Designing a minibinder against a response regulatory domain

The target is a response regulatory domain-containing protein from Pseudomonadota, possibly just one domain of it. The site is a helix with exposed hydrophobic side chains, the neighbouring strand, and a rim of charged residues.

Target sequence: MTSASEAPVKPVILLVDDAPENLFLISSLLKDSYRVKAATGGTRALEILGNSPDVGLILLDVMMPVMDGYQVLQAIKDNPLTRDIPVIFLTALGEGSDTAHGLSLGAVDYLSKPVDAPMLLQRVSQHLRRQSSAA

Starting 75-residue minibinder: SREELERRVLRYLRNPENPDELREAVRSLPDESLVRLAREHPEEAARFFERYASAEGGPHAEVFFAFAAAFRRAQ

Predicted complex (target, then binder):
């Protein structure tokens, strides 16, 4: 049974990528269905997660300066408030065994850059649905 | 001039108080200027994104979509 106070609320996606083109492009693909929060690095991403309990999925670039995507994922999984948020890695071509490494650390999926719009939307929708409780 | 318009856009990304003046600048600049501004000032672009990615209309949304369209065309 749905709550009588429930409004059509777009799920919130946190996009973490140090390249502005990825921030603008990927967000523009998501905005019709989701609210998007953005961070240009791992430290900023963790700050946003600490202040935004409504984030339902994280798109996380692997290769970032200072704090890379694996370090961010580890911090997410070490925090009980964020460990259940699904994380999809964004990876460059040639990711071979790095994909297995990210999944072993607890990411739920990965997507290659450049990002394919139908694939992005399908994977985001899929992993958000698996996390929601049946009401 | 192009340089003046680019300075206006950068000022707006840092402090988005005057979106109407910016709309003209964004419409007048070529895609490569918008792309370059975002790449050269990534923290300002990210802060603008953080504040206005959920915007559904109005001048801030128009500026956001102009940057997004410029990046899309530049792929």
């Amino acid at each position: 049974m749905t709550s009588a106070s429930e409004a059509p609320v777009k799920p919130v996606i946190l996009l973490v990528d140090d390249a502005p083109e990825n921030l603008f492009l990927i967000s523009s693909l998501l905005k019709d269905s989701y609210r998007v929060k953005a961070a240009t690095g791992g430290t900023r991403a963790l700050e946003i997660l600490g202040n935004s309990p409504d984030v339902g999925l994280i798109l996380l670039d692997v290769m970032m300066p200072v704090m890379d995507g694996y370090q961010v994922l580890q911090a997410i999984k070490d925090n009980p408030l964020t460990r259940d948020i699904p994380v999809i890695f964004l990876t460059a071509l040639g990711e071979g065994s790095d994909t297995a490494h990210g999944l072993s650390l607890g990411a739920v999926d990965y997507l290659s850059k450049p990002v394919d719009a139908p694939m992005l939307l399908q994977r985001v929708s899929q992993h958000l649905r698996r996390q929601s409780s049946a009401a | 001039s192009r340089e003046e318009l680019e300075r206006r856009v950068l000022r707006y990304l840092r402090n988005p108080e005057n979106p109407d003046e910016l709309r003209e600048a964004v419409r007048s600049l070529p895609d490569e200027s918008l792309v370059r501004l975002a790449r050269e000032h990534p923290e300002e672009a990210a802060r603008f994104f953080e504040r206005y990615a959920s915007a559904e209309g109005g001048p801030h949304a128009e500026v956001f979509f102009a940057f997004a369209a410029a990046f899309r065309r530049a792929q």

Every structure and outcome here is a computed view of the interface, not a laboratory measurement.

Initially, the binder's fourth and fifth helices surround target F24 with A45, F49, F64, F67 and F71. Binder R39 and E50 form salt bridges with target E21 and R44, respectively. Each mutant is built on the running best, beginning with this design.

With F49V, the binder likely ranks far above the starting design. On the fourth helix, the phenylalanine lay against target L23, F24, S27 and A38, whereas valine reaches only L23 and F24. Binder A45 now meets target P20, and binder F64 meets target S28, suggesting that the smaller side chain lets the helices settle better. V49 is carried forward.

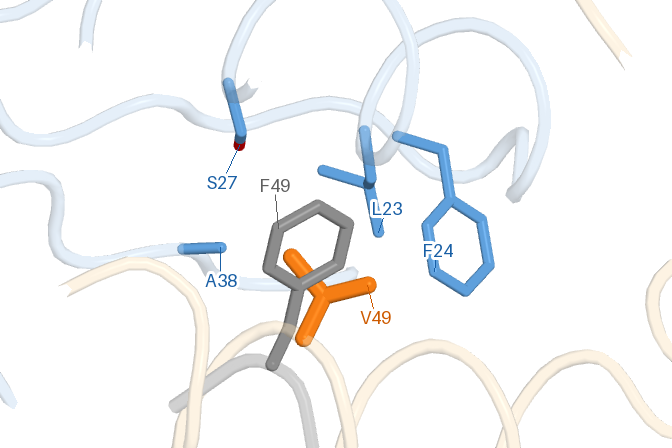
F49V, with the old side chain gray, the new one orange, and target L23, F24, S27 and A38 blue. Throughout, dashed lines are the polar contacts of just the one model drawn; the text counts only contacts that most of the models share.

Once P42L+V49D is made, the predicted interaction is severely undermined, and the mutant cannot be placed reliably. Burying a carboxylate against target L23 and F24 is a plausible cause, though replacing the binder proline that touched target P20 may contribute.

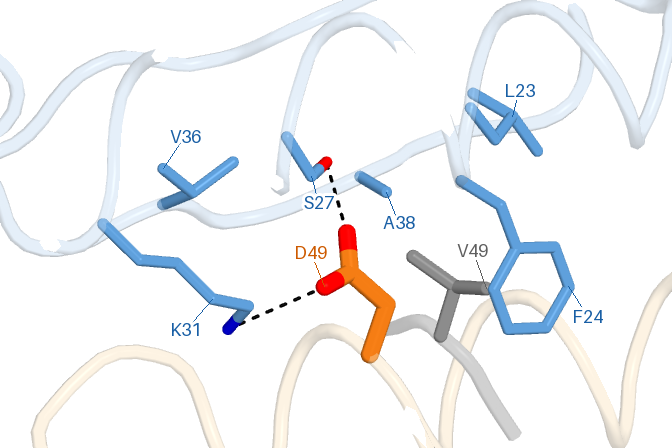
V49D with target L23, F24, S27, K31, V36 and A38.

The complex bearing A45V+V49F is likely much looser than with the running best. Binder residue 45 trades target P20 for F24, and the restored ring regains its old contacts. Binder F48 loses target F24 and binder E50 loses target A38, as though the added bulk unseats the fourth helix.

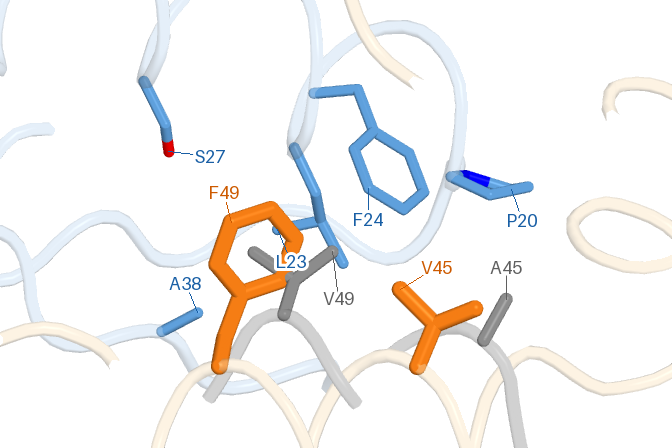
A45V+V49F with target P20, L23, F24, S27 and A38.

Following P42E+A46G, the complex shows improved predicted binding. Glutamate keeps the proline's contact with target P20, while glycine only grazes P20 and T40, where alanine rested on T40. Farther along, binder S54 gains a main-chain hydrogen bond with target V36 as binder A53 loses its packing there. Either change could be responsible, and both are kept.

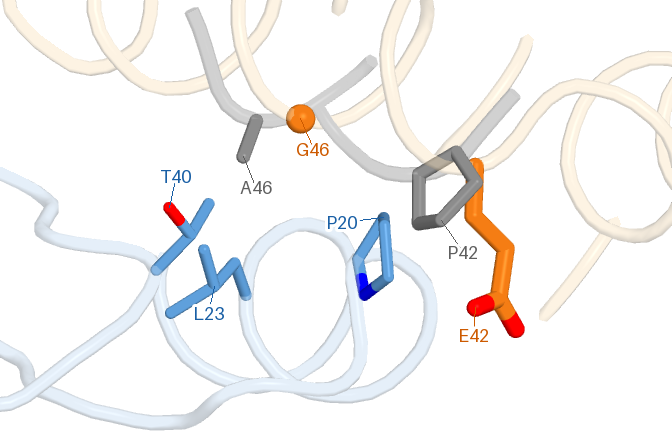
P42E+A46G with target P20, L23 and T40.

If E50R+A68Q is applied, binding is expected to drop sharply. Binder E50 hydrogen-bonded to target T40 and paired with R44; arginine gives up those bonds and brings a positive charge beside R44. Binder residue 68 moves from target F24 to S27, S28 and K31. Repulsion seems the likelier culprit, but the changes are not separated.

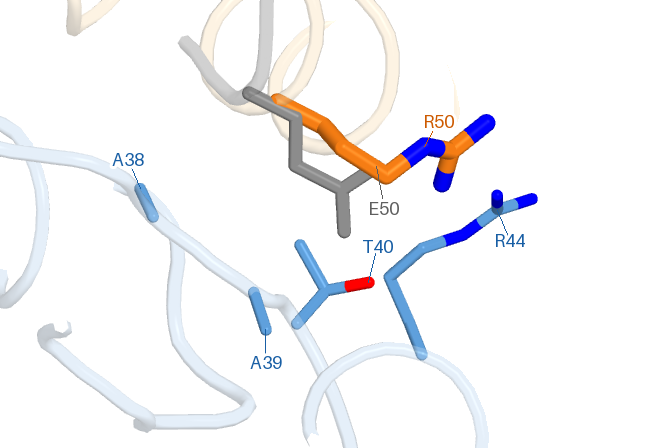
E50R with target A38, A39, T40 and R44.

With F64H, the binder likely ranks far below the running best. This fifth-helix phenylalanine covered target F24 and S27, but the more polar histidine finds no lasting partner. The binder shifts, losing its salt bridge to target E21, so F64 appears to anchor the pose.

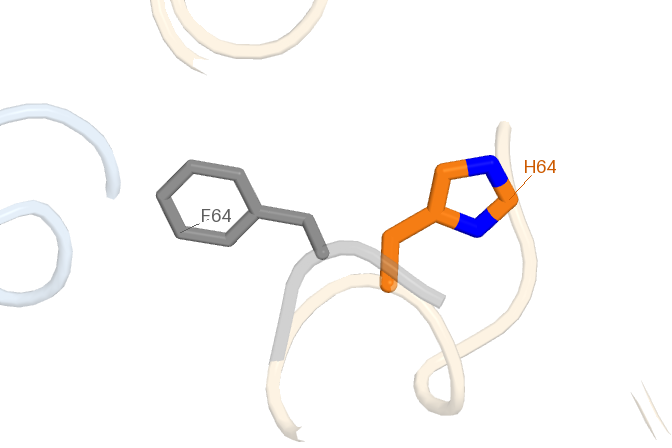
F64H, with the old binder laid onto the new pose and no target residue near enough to draw.

Once A45I+A53M is made, the modelled interaction is greatly weakened. Isoleucine adds target F24 to its P20 contact, and the loop methionine spreads over target L23, S27, V36, K37 and A38, a surface alanine hardly reached. Meanwhile binder F48, S54 and F64 lose their holds on target F24, V36 and S27, respectively. The new packing seems to displace more useful contacts.

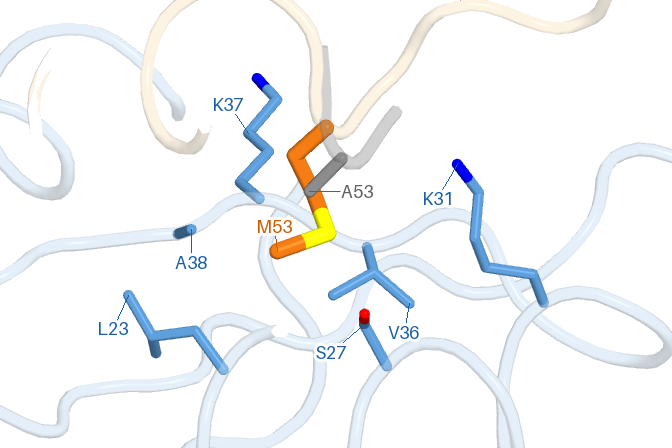
A53M with target L23, S27, K31, V36, K37 and A38.

The complex bearing E42D is likely far looser than with the running best. Glutamate lay against target P20; with aspartate, no dependable arrangement emerges. The charge is unchanged, so reach or aspartate's different backbone preferences may matter, but the contacts do not explain so large a loss.

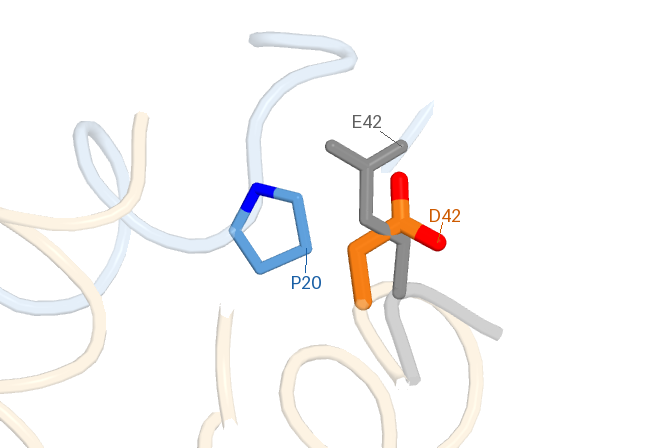
E42D beside target P20, with the mutant laid onto the earlier pose.

Following R39S+F48V, the complex shows impaired predicted binding. Serine on the third helix loses arginine's salt bridge to target E21, and valine on the fourth loses the ring's contact with target F24. Both are probably too short, and their shares of the loss are unknown.

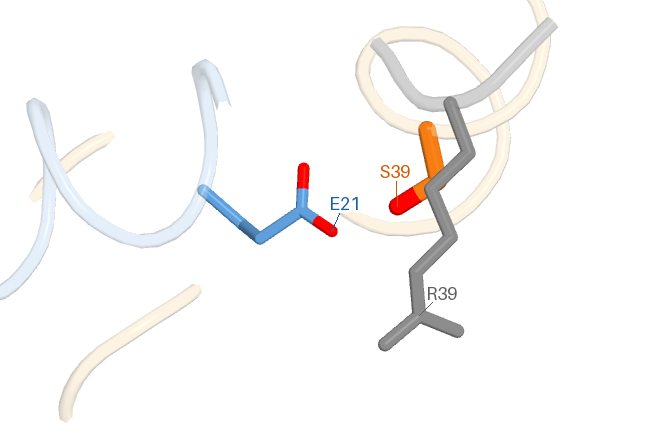
R39S with target E21.

If E50I+F67Q is applied, binding is predicted to fall steeply, leaving no well-defined pose. Isoleucine cannot reproduce glutamate's polar bonds to target T40 and R44, and glutamine puts an amide where a ring met target F24. Either mismatch might suffice.

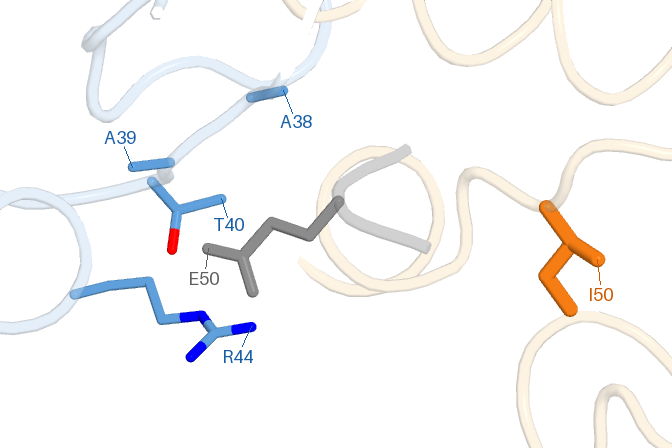
E50I laid onto the earlier pose, with target A38, A39, T40 and R44.

With R39Q+E42L, the binder likely ranks below the running best. Glutamine leaves target E21 for P20, and leucine touches target D18 and P20. More of the binder gathers on that proline, but this apparently fails to repay the lost salt bridge and the lost backbone bond between binder S54 and target V36.

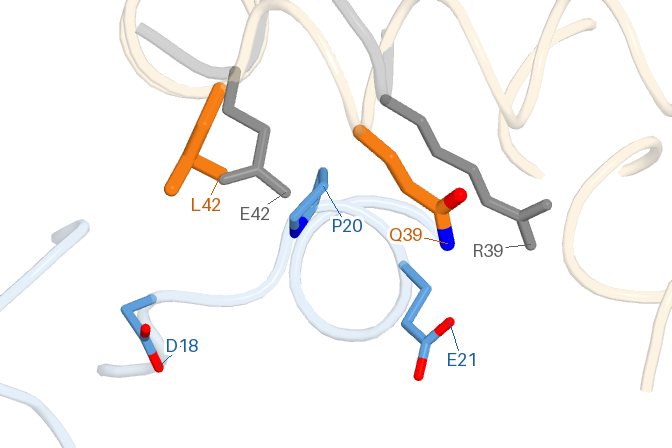
R39Q+E42L with target D18, P20 and E21.

Once E56D+F71N is made, the predicted interaction is badly undermined. Binder E56, in a loop, only brushed target R35, and aspartate makes no persistent contact. Binder F71 spanned target E21, F24 and L25, of which asparagine retains only E21. Uncovering the hydrophobic pair is probably the greater cost.

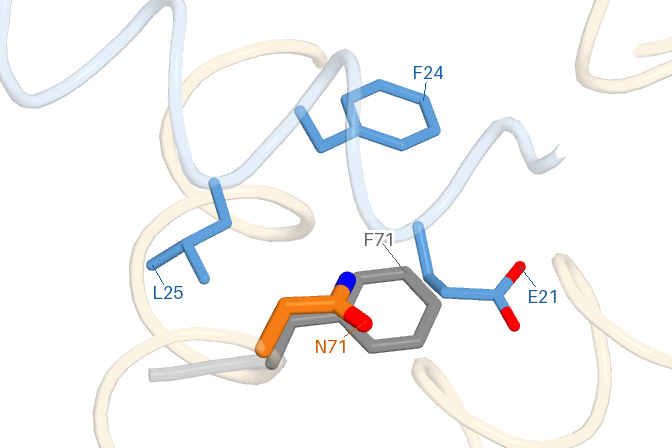
F71N with target E21, F24 and L25.

The complex bearing V49F+S54K is likely much looser than with the running best, and its geometry is uncertain. Valine fitted against target L23 and F24, and serine's backbone bonded to target V36. Crowding by the returning ring would fit the earlier mutants, although lysine may add to the damage.

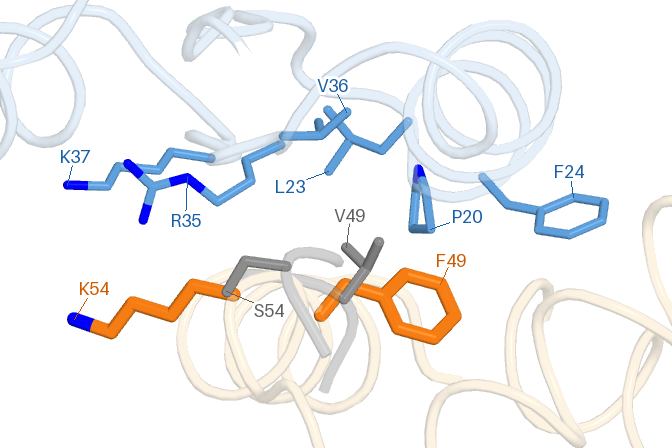
V49F+S54K with target P20, L23, F24, R35, V36 and K37.

Following F67M+F71K, the complex shows strongly impaired computed binding. Methionine still touches target F24, but lysine keeps only target E21 and L25, and binder S54 loses its bond to target V36. Flexible chains seem poor substitutes for aromatic rings around target F24.

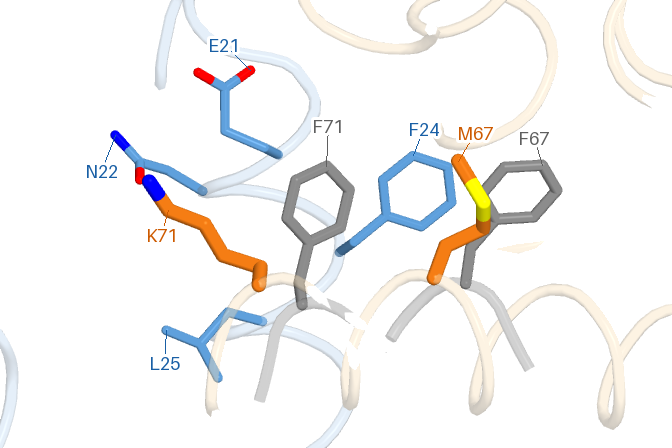
F67M+F71K with target E21, N22, F24 and L25.

If E50D+R51E is applied, binding is expected to go up. The shorter acid releases target A39 and T40, keeps the salt bridge to R44, and adds one to K37 along with a hydrogen bond to the A38 backbone. Binder V49 also gains target A38, and binder F71 gains target P20. Binder residue 51 has no stable contact before or after, so aspartate is the likelier contributor, though the charge reversal could help at a distance. Both changes are carried forward.

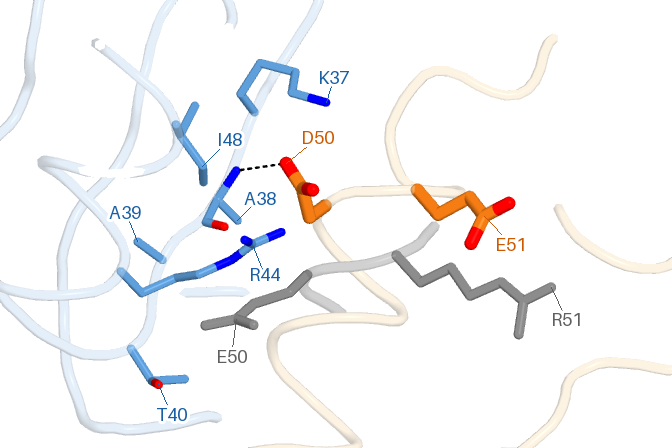
E50D+R51E with target K37, A38, A39, T40, R44 and I48.

With V49F alone, the binder likely ranks far below the running best. Valine nestled against target L23, F24 and A38, whereas the phenylalanine mutant has no convincing placement. Here the ring alone accounts for the loss, presumably because it is too large.

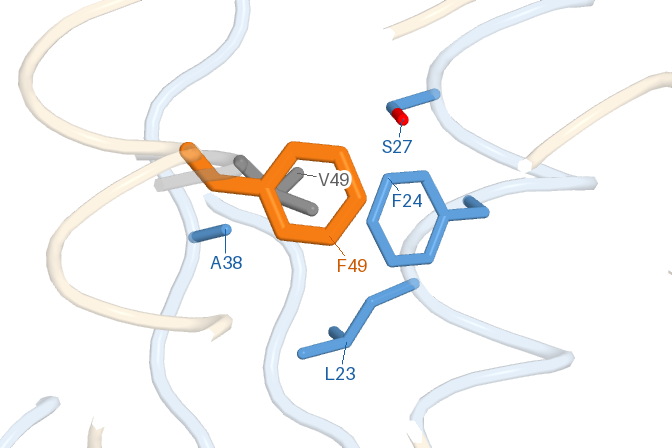
V49F laid onto the earlier pose, with target L23, F24, S27 and A38.

Once R39H is made, the modelled interaction is greatly undermined. Histidine touches and hydrogen-bonds to target E21 but, being shorter and mostly neutral, is a poor salt-bridge partner. The effect appears to spread, since binder V49 loses target L23 and binder D50 loses its bonds to target K37 and A38.

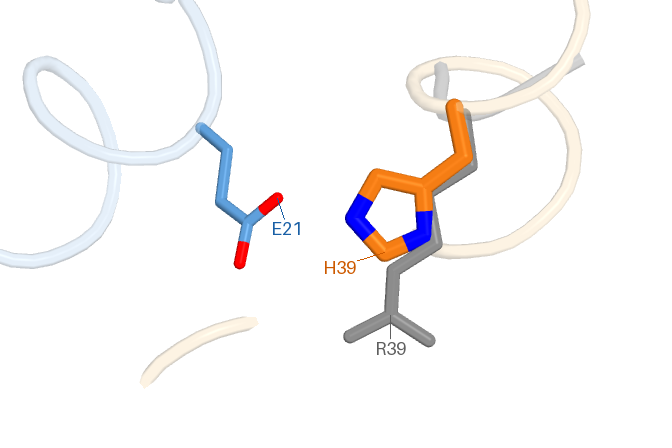
R39H beside target E21, with the old binder laid onto the new pose.

The complex bearing E42W is likely far looser than with the running best. Tryptophan keeps the contact with target P20 and removes a negative charge near target D18, yet the binder shifts. Binder D50 leaves target K37 and the A38 backbone for T40 and R44, suggesting that the bulky ring pushes the helix out of register.

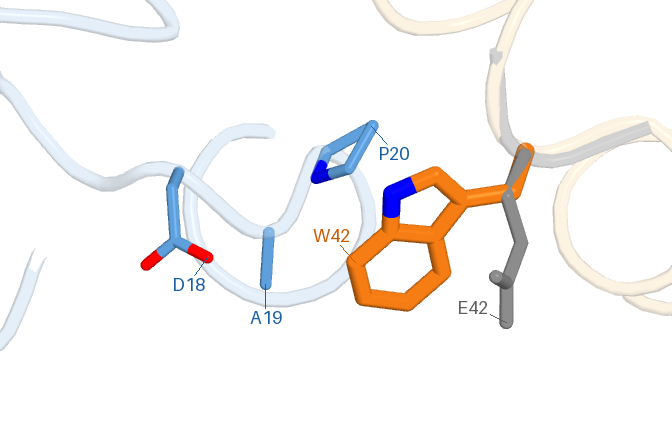
E42W beside target D18, A19 and P20, with the old binder laid onto the new pose.

The best design overall carries P42E+A46G+F49V+E50D+R51E. It is predicted to bind far better than the start, and its interface is confidently modelled.

Final sequence: SREELERRVLRYLRNPENPDELREAVRSLPDESLVRLAREHEEEAGRFVDEYASAEGGPHAEVFFAFAAAFRRAQ

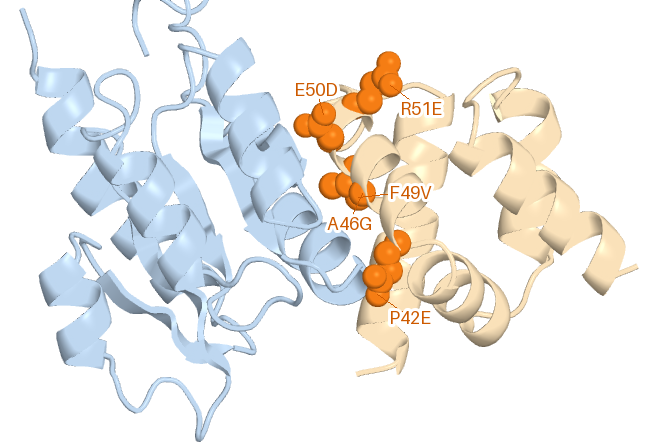
The final complex, with the target pale blue, the binder pale orange, and side chains that differ from the start as orange spheres.

The predictions favor an aromatic collar around target F24, made of binder F48, F64, F67 and F71, although only F64 is tested alone. Beside it, binder position 49 wants a small hydrophobic side chain such as valine. At the rim, they favor binder R39 opposite target E21, and an acid at binder position 50 facing target K37 and R44, best as aspartate accompanied by binder E51. Glutamate at binder position 42, introduced with G46, fares best against target P20 despite nearby D18. On the binder, the predictions argue against phenylalanine or aspartate at 49, aspartate or tryptophan at 42, added bulk around 45 and 53, polar replacements in the collar, and changes that sacrifice the salt bridges.